# A nanobody on the ATP-cone domain of NrdR

The surface that this nanobody covers is formed by helices and adjoining loops in the ATP-cone domain of NrdR, a transcriptional repressor from Opitutus terrae. The helices display valines and alanines interspersed with glutamine, serine and arginine, while the loops are rich in charged side chains.

Target sequence: IVVIKRDGRREEFSRDKLLHAVRAACHKRPVDVEQITMLIEDVIDMLEAHYDSEIPSAAIGDAVMQRLRSMDQVAYVRFASVYKEFRDVSE

Starting nanobody sequence: QVQLVESGGGLVQPGGSLRLSCAASGFSFESYDLLFLGWFRQAPGQGLEAVAAINFYAGSIYYADSVKGRFTISRDNSKNTLYLQMNSLRAEDTAVYYCAADELIDAYKKDYEIYWGQGTLVTVSS

A model of the two together, with the target as the first chain:
């Protein structure tokens, strides 16, 4: 599975990179590792259901933010602040 | 020592207005490590809700859908103070409002630190 960046560059999808980014957003928040793991798996399942072999980076960011908003409001705002490459700069 | 102090809460009738202030010390609103400045609220028996935030990396302002068009977040860097102008207040806006600042402590480890004020109570009641 390949991620299509905003500028058209291609990058291999990394579950570990996504996990690390979400864990960073949840730093010092009352969110346990099981909630984070379930969020990651749900995002991956959703993306695989809607995309074949190429996934826009914005789609990944949007999927994460949608789920973070329900899980922890601070983590949601933090993720939006640092991971704009998942949403494009035109936000 | 980082400190955030909210003020401006109180009792107001529906349709009224309040302006909340959050005076910061121990860090500057012009810090390059500042990720966001924001207002959060918690009604009795409810979870914490993000109300409005200034996102420095994204360069944008976030508002919860329930407050769009009624609330305005702003800041005065010379006074190191964050504001929330709240207009057309409704009973459901009743909550303790918290000021928050989130800073990147270590970019390599992606280590963040969030600072909170003590909260200021806003009650909207007839």
């Amino acid at each position: 599975i390949v991620v299509i960046k905003r500028d058209g560059r291609r990058e291999e999808f990394s579950r570990d990179k996504l996990l690390h980014a979400v864990r960073a957003a949840c730093h010092k928040r009352p969110v346990d590792v099981e909630q984070i793991t379930m969020l990651i798996e749900d995002v991956i399942d959703m993306l695989e259901a809607h995309y074949d072999s190429e996934i826009p980076s914005a789609a990944i960011g949007d999927a994460v933010m949608q789920r973070l908003r329900s899980m922890d409001q601070v983590a949601y705002v933090r993720f939006a602040s640092v991971y704009k490459e998942f949403r494009d700069v035109s936000e | 020592q980082v400190q955030l102090v909210e003020s401006g809460g109180g009792l107001v009738q529906p349709g009224g207005s309040l302006r909340l202030s959050c005076a910061a010390s121990g860090f500057s609103f012009e810090s390059y490590d500042l990720l966001f400045l924001g207002w959060f609220r918690q009604a009795p028996g409810q979870g914490l809700e993000a109300v409005a935030a200034i996102n420095f990396y994204a360069g944008s302002i976030y508002y919860a859908d329930s407050v769009k068009g009624r609330f305005t977040i702003s800041r005065d860097n010379s006074k190191n103070t964050l504001y929330l102008q709240m207009n057309s207040l409704r009973a459901e806006d009743t909550a303790v409002y918290y000021c928050a600042a989130d800073e990147l402590i270590d970019a390599y480890k992606k280590d963040y630190e969030i600072y909170w004020g003590q909260g200021t109570l806003v009650t909207v009641s007839s």

All structures and binding effects described here come from computation, and none is a laboratory measurement. Residues are numbered sequentially along each chain, not by an antibody scheme. Each trial mutates the best binder so far, called the template, and is judged against it.

## The binder's three CDR loops

Trial 1 makes I61T, and the predicted strength of binding persists. A hydrophobic side chain in CDR2 becomes smaller and more polar while keeping its beta branch. Neither the starting design nor the variant can be placed reliably on the target, so there are no contacts to compare. The starting design remains the template.

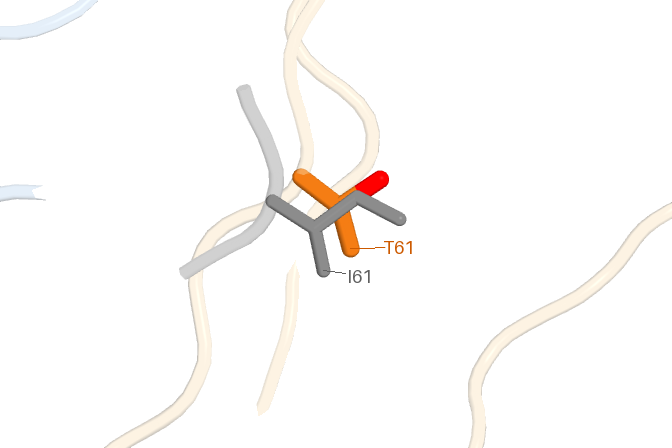
Binder mutation I61T has no target residue near enough to draw; close-ups show the old side chain in gray, the new in orange and any target residues in blue. The close-ups each come from a single predicted structure, whose polar contacts are dashed; the text goes by what most predictions agree on, which may be fewer bonds.

Trial 2 tests L35W. The predicted verdict is neutral. Tryptophan puts a much larger, aromatic surface into CDR1, but the binder still has no dependable position on the target, and the mutation is not kept.

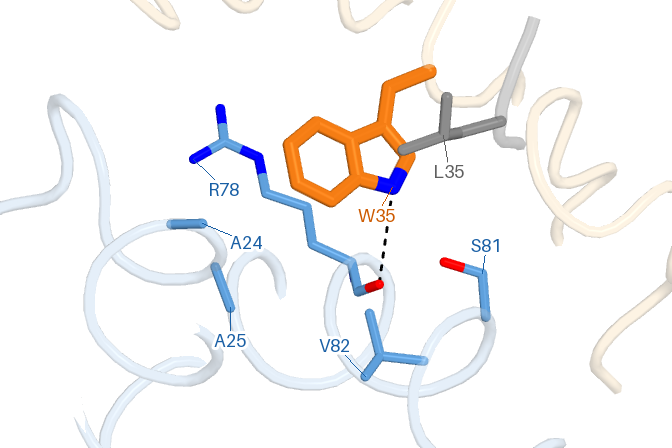
Binder mutation L35W is shown with target A24, A25, R78, S81 and V82.

If the binder takes on A58F+D102E+K110W+I114D, as in trial 3, its engagement with the target is expected to be impaired. CDR2 and CDR3 each acquire an aromatic group, while CDR3 also lengthens one acid and gains another. With the docking uncertain, the loss cannot be traced to any one change.

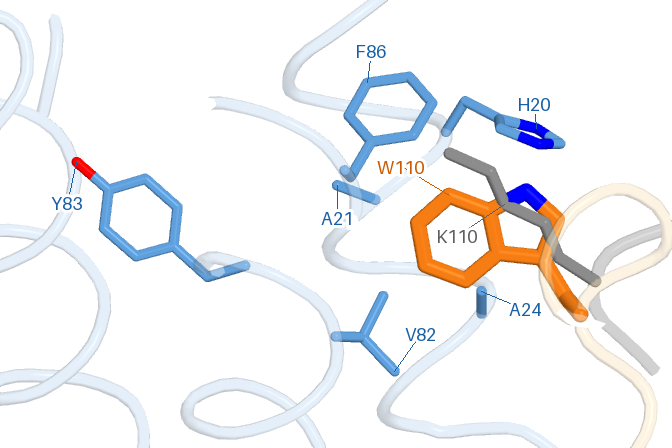
Binder mutation K110W is shown with target H20, A21, A24, V82, Y83 and F86.

In trial 4, F36L is predicted to leave the binder holding the target less tightly. This CDR1 position stays hydrophobic but gives up its ring. Phenylalanine's size or flatness may therefore matter, although neither structure is certain enough to show why.

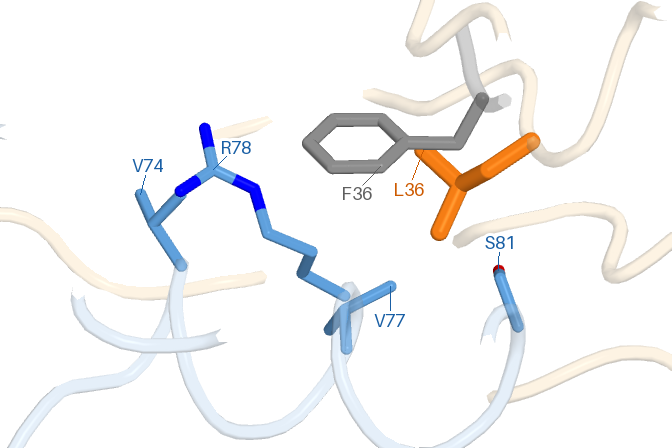
Binder mutation F36L is shown with target V74, V77, R78 and S81.

Carrying F36N+N55R+Y112E+E113R in trial 5, the binder forms a modelled interaction weaker than the template's. Two aromatic residues become polar or charged, CDR2 gains an arginine, and a CDR3 charge is reversed. No trustworthy contacts separate these effects, and the starting design stays in place.

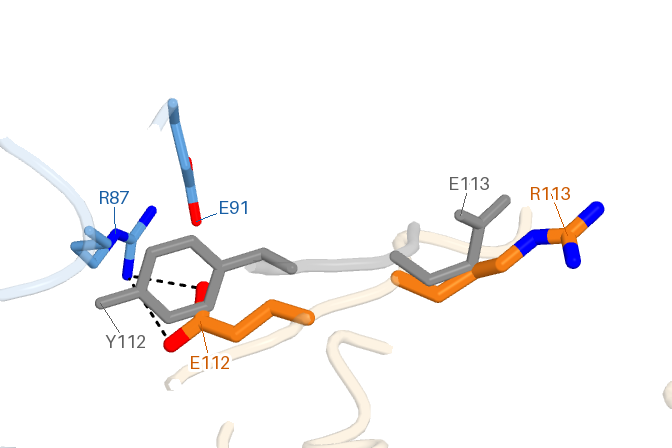
Binder mutations Y112E and E113R are shown with target R87 and E91, with the old binder laid onto the new pose.

## CDR3 and the helical face

Trial 6 makes D111E, and the computed strength of binding grows. The binder now has a credible docked position, in which E111 of CDR3 rests against target H27. Glutamate keeps aspartate's charge and adds one methylene, so the extra reach plausibly helps it meet the histidine. This variant becomes the template.

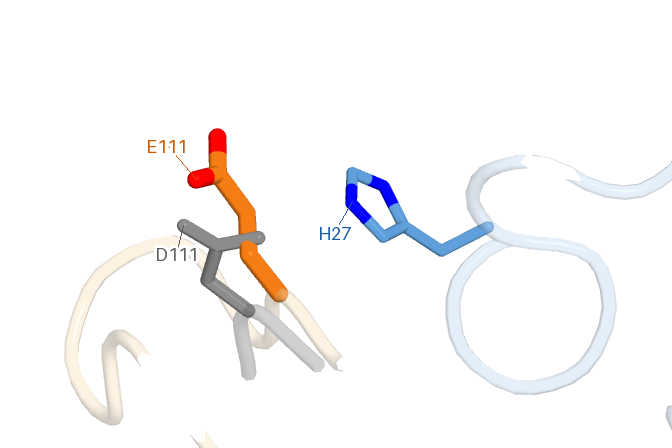
Binder mutation D111E is shown with target H27.

Trial 7 tests Y112N. The predicted verdict is a loss. In the template, this CDR3 tyrosine lies against target A24, R78 and V82; with asparagine, the binder's placement becomes uncertain. A broad ring can span small hydrophobic groups and the flank of an arginine, which a short amide probably cannot.

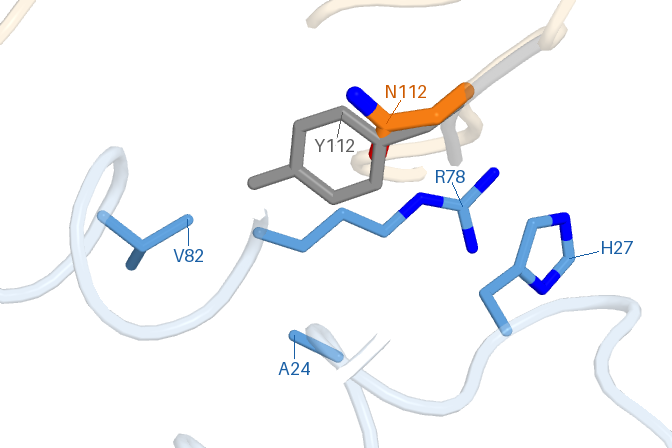
Binder mutation Y112N is shown with target A24, H27, R78 and V82.

If the binder takes on A53V+N55D+Y57D+Y112K, as in trial 8, its engagement is expected to be greatly impaired. In the template's CDR2, A53 grazes target V77, N55 hydrogen-bonds to target S81, and Y57 covers target S81 and V82. The variant has no reliable pose. Placing charges where both tyrosines meet largely nonpolar surface is a likely cost, though no mutation is isolated.

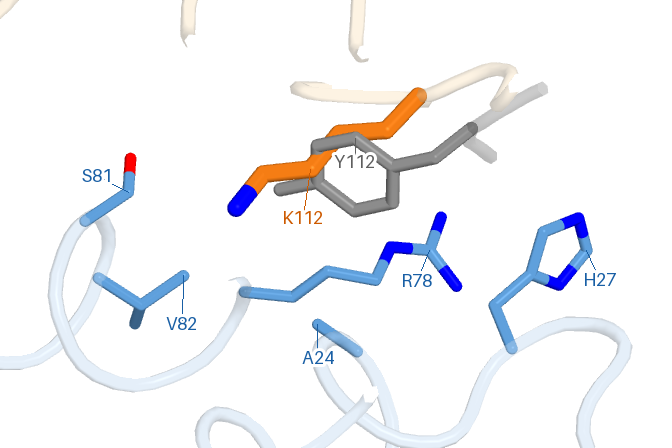
Binder mutation Y112K is shown with target A24, H27, R78, S81 and V82.

In trial 9, I114D is predicted to loosen the binder's hold. The CDR3 isoleucine contacts target V74, whereas the aspartate variant cannot be docked with confidence. Although target K28, R29 and R78 offer positive charge nearby, this position seems better served by a hydrocarbon partner for the valine.

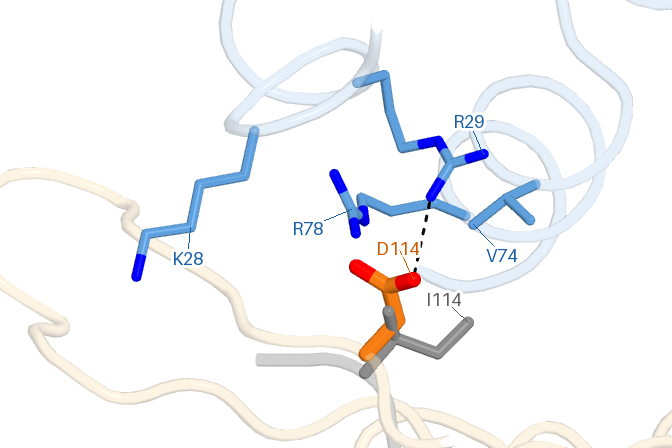
Binder mutation I114D is shown with target K28, R29, V74 and R78.

Carrying L35D+F36K+Y62P+E111N in trial 10, the binder forms a modelled interaction far weaker than the template's. Beforehand, binder L35 and F36 together cover target V77, R78, S81 and V82, binder Y62 meets target Y76, and binder E111 meets target H27. Afterward no pose is dependable. Charges in the hydrophobic CDR1 patch, a proline constraining CDR2 and a shorter residue at 111 could all contribute.

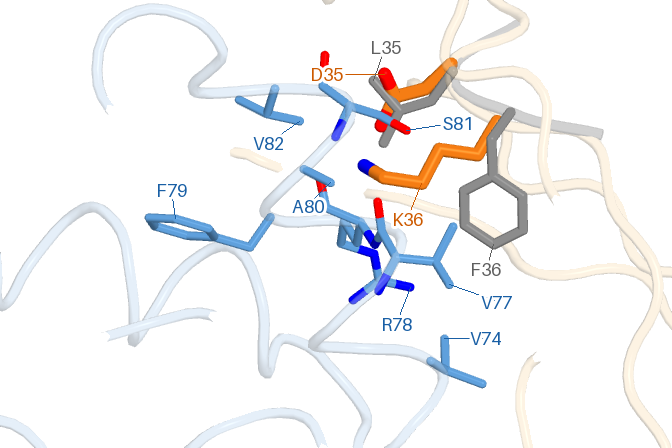
Binder mutations F36K and L35D are shown with target V74, V77, R78, S81 and V82, with the variant laid onto the earlier design's pose.

## The edge around target A24

Trial 11 makes K110G, and the predicted strength of binding persists. The CDR3 lysine leans on target A24, while glycine only brushes target H20, A24 and H27. Binder Y57 also loses contact with target V82. Since removing the whole side chain changes so little, the lysine appears to contribute little. The template is unchanged.

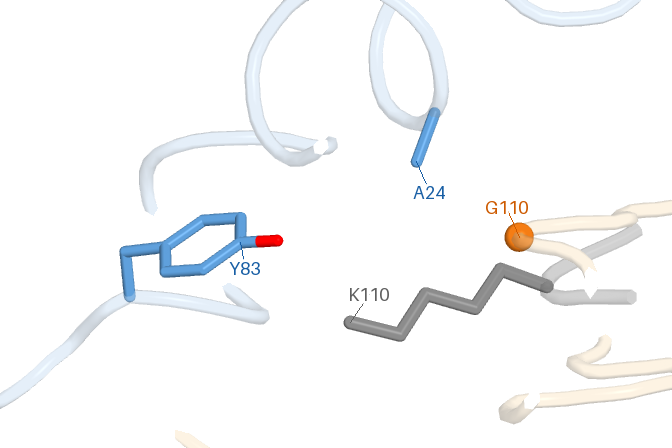
Binder mutation K110G is shown with target A24 and Y83.

Trial 12 tests K110E. The computed verdict is neutral. Glutamate retains the contact with target A24, lies against target H20, and hydrogen-bonds to target H20 and Y83. The new bonds may merely repay the cost of taking a carboxylate out of water. The template keeps its lysine.

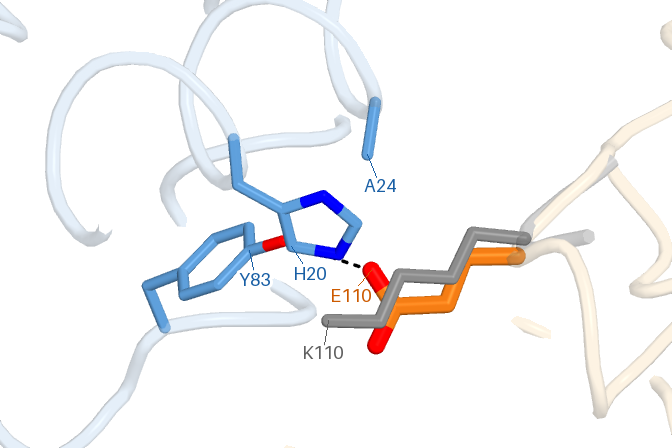
Binder mutation K110E is shown with target H20, A24 and Y83.

## CDR2 and its neighbouring loops

If the binder takes on I61T, as in trial 13, its engagement is expected to be greatly enhanced. Neither side chain touches the target steadily. Elsewhere in CDR2, N55 gains contact with target F86 and loses a hydrogen bond to target S81, while Y57 leaves target S81 and V82.

These shifts suggest an indirect effect on how the loop sits, but do not explain the size of the gain. The same mutation is neutral in trial 1, so its value apparently depends on binder E111. The template now carries I61T+D111E.

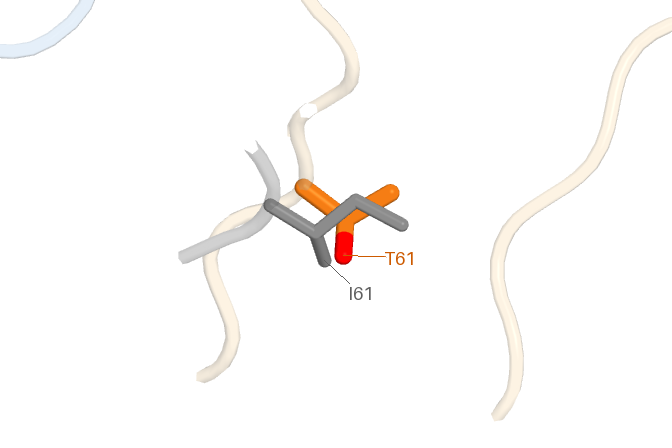
Binder mutation I61T is shown, with no target residue close enough to draw.

In trial 14, Y57V+D102E+K110F+E111T is predicted to leave the binder holding far less tightly. In the template, binder Y57 contacts target F86, binder D102 forms a salt bridge with target R78, and binder K110 and E111 meet target A24 and H27, respectively. The variant's placement is unresolved. A lost aromatic contact, altered salt-bridge geometry and reduced reach toward the histidine are all possible causes.

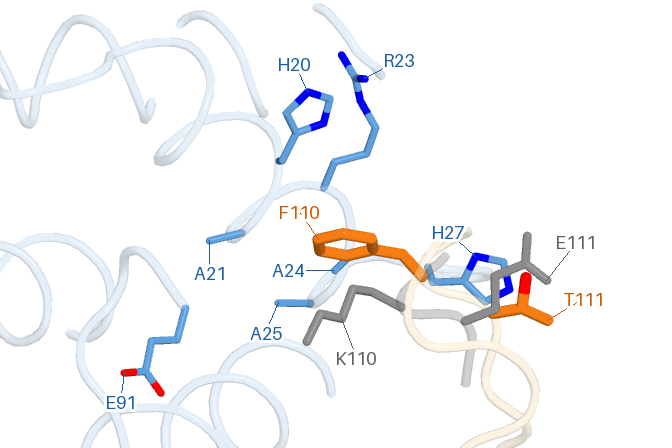
Binder mutations K110F and E111T are shown with target H20, R23, A24 and H27, with the variant laid onto the earlier design's pose.

Carrying A58S in trial 15, the binder forms a modelled interaction stronger than the template's. Neither alanine nor serine makes a lasting target contact in this comparison, and binder N55 stops packing against target S81. A hydroxyl may suit the conformation or hydration of CDR2, but the contacts leave the gain unexplained. A58S joins the template.

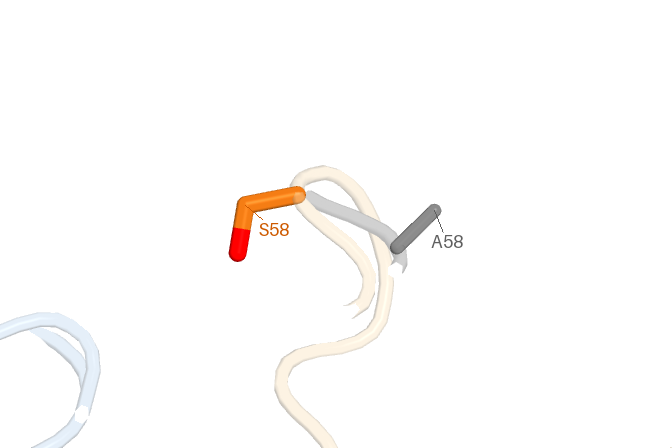
Binder mutation A58S is shown with the old binder laid onto the new pose and no target residue within drawing range.

Trial 16 makes Y32P, and the computed strength of binding shrinks. This CDR1 position has no steady target contact before or after. The loss comes despite new packing of binder N55 against target S81 and binder K110 against target H20. Proline may distort the loop, or the tyrosine may support it from within. The template retains Y32.

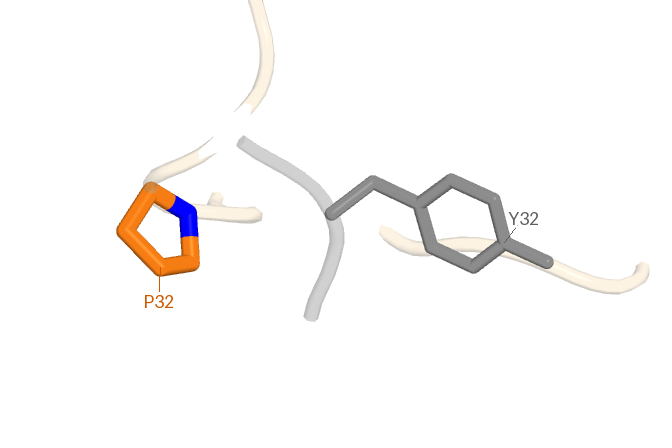
Binder mutation Y32P is shown with the old binder laid onto the new pose and no target residue near enough to appear.

## The patch around target V77

Trial 17 tests A53L. The predicted verdict is a large loss. Leucine in CDR2 packs against target V77, which alanine only grazes, but binder F36 loses contact with target R78 and binder A50 with target Q73. Binder N55 also trades its hydrogen bond to the backbone of target S81 for one to the side chain. In this template, leucine seems to fit at its neighbours' expense, and it is not kept.

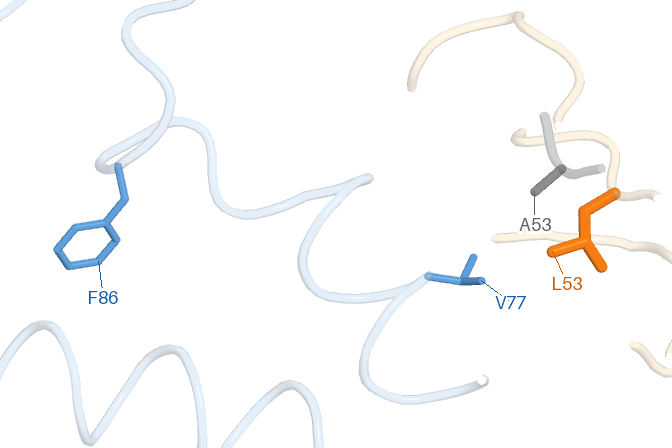
Binder mutation A53L is shown with target V77 and F86.

If the binder takes on L35V+A53F+F56G+I114L, as in trial 18, its engagement is expected to be enhanced. Binder F53 lies against target V77 and A80. The smaller V35 keeps target R78 but releases target S81 and V82, which binder Y57 now covers, while binder N55 regains packing on S81. Binder L114 preserves the contact with target V74, and position 56 has no steady contact either way.

Bulk at binder position 53 is thus tolerable in some settings. A flat ring may fit better than leucine, or the smaller residues at 35 and 56 may let the loops accommodate it. No single mutation can be credited, and all four are kept.

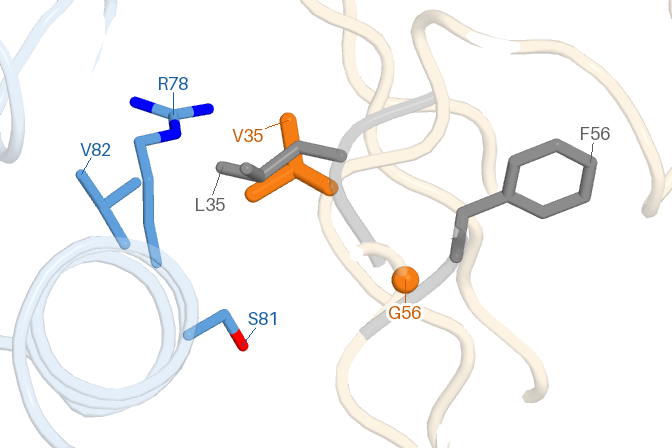
Binder mutations L35V and F56G are shown with target R78, S81 and V82.

## The interface as a whole

The best design of the series carries L35V+A53F+F56G+A58S+I61T+D111E+I114L. Its predicted binding is far better than that of the start, and its interface is modelled with confidence.

Its sequence is: QVQLVESGGGLVQPGGSLRLSCAASGFSFESYDLVFLGWFRQAPGQGLEAVAFINGYSGSTYYADSVKGRFTISRDNSKNTLYLQMNSLRAEDTAVYYCAADELIDAYKKEYELYWGQGTLVTVSS

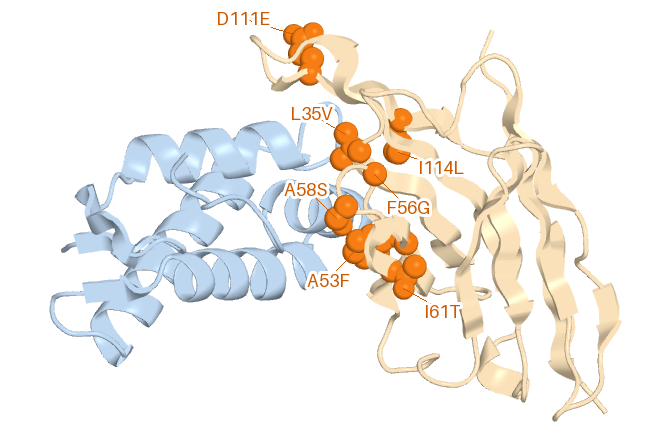
The whole final complex is shown with the target in pale blue, the binder in pale orange and side chains that differ from the start as orange spheres.

The predictions favor hydrophobic cover for the target's helical face. Binder F36, F53 and framework F40 meet target V77, while binder F40, L114 and framework W116 meet target V74. Target R78 receives both packing, from binder V35, F36 and Y112, and a salt bridge from binder D102. Single mutations support aromatic residues at binder positions 36 and 112 and a nonpolar one at 114.

Around this core, the favored design offers polar partners. Binder E111 reaches target H27, binder E113 pairs with target K28, and binder S58, S60 and Y62 hydrogen-bond to target E85. Binder N55 bonds to the backbone of target S81, and the backbone of binder A50 to target Q73. Most of these contacts are not tested individually, while binder position 110 accepts lysine, glycine or glutamate about equally.

The predictions disfavor charges in place of the binder's hydrophobic contacts, proline at 32, and leucine introduced alone at 53. They favor an aromatic and aliphatic core, glutamate over aspartate at 111 and, with that glutamate present, small hydroxyl-bearing side chains at 58 and 61.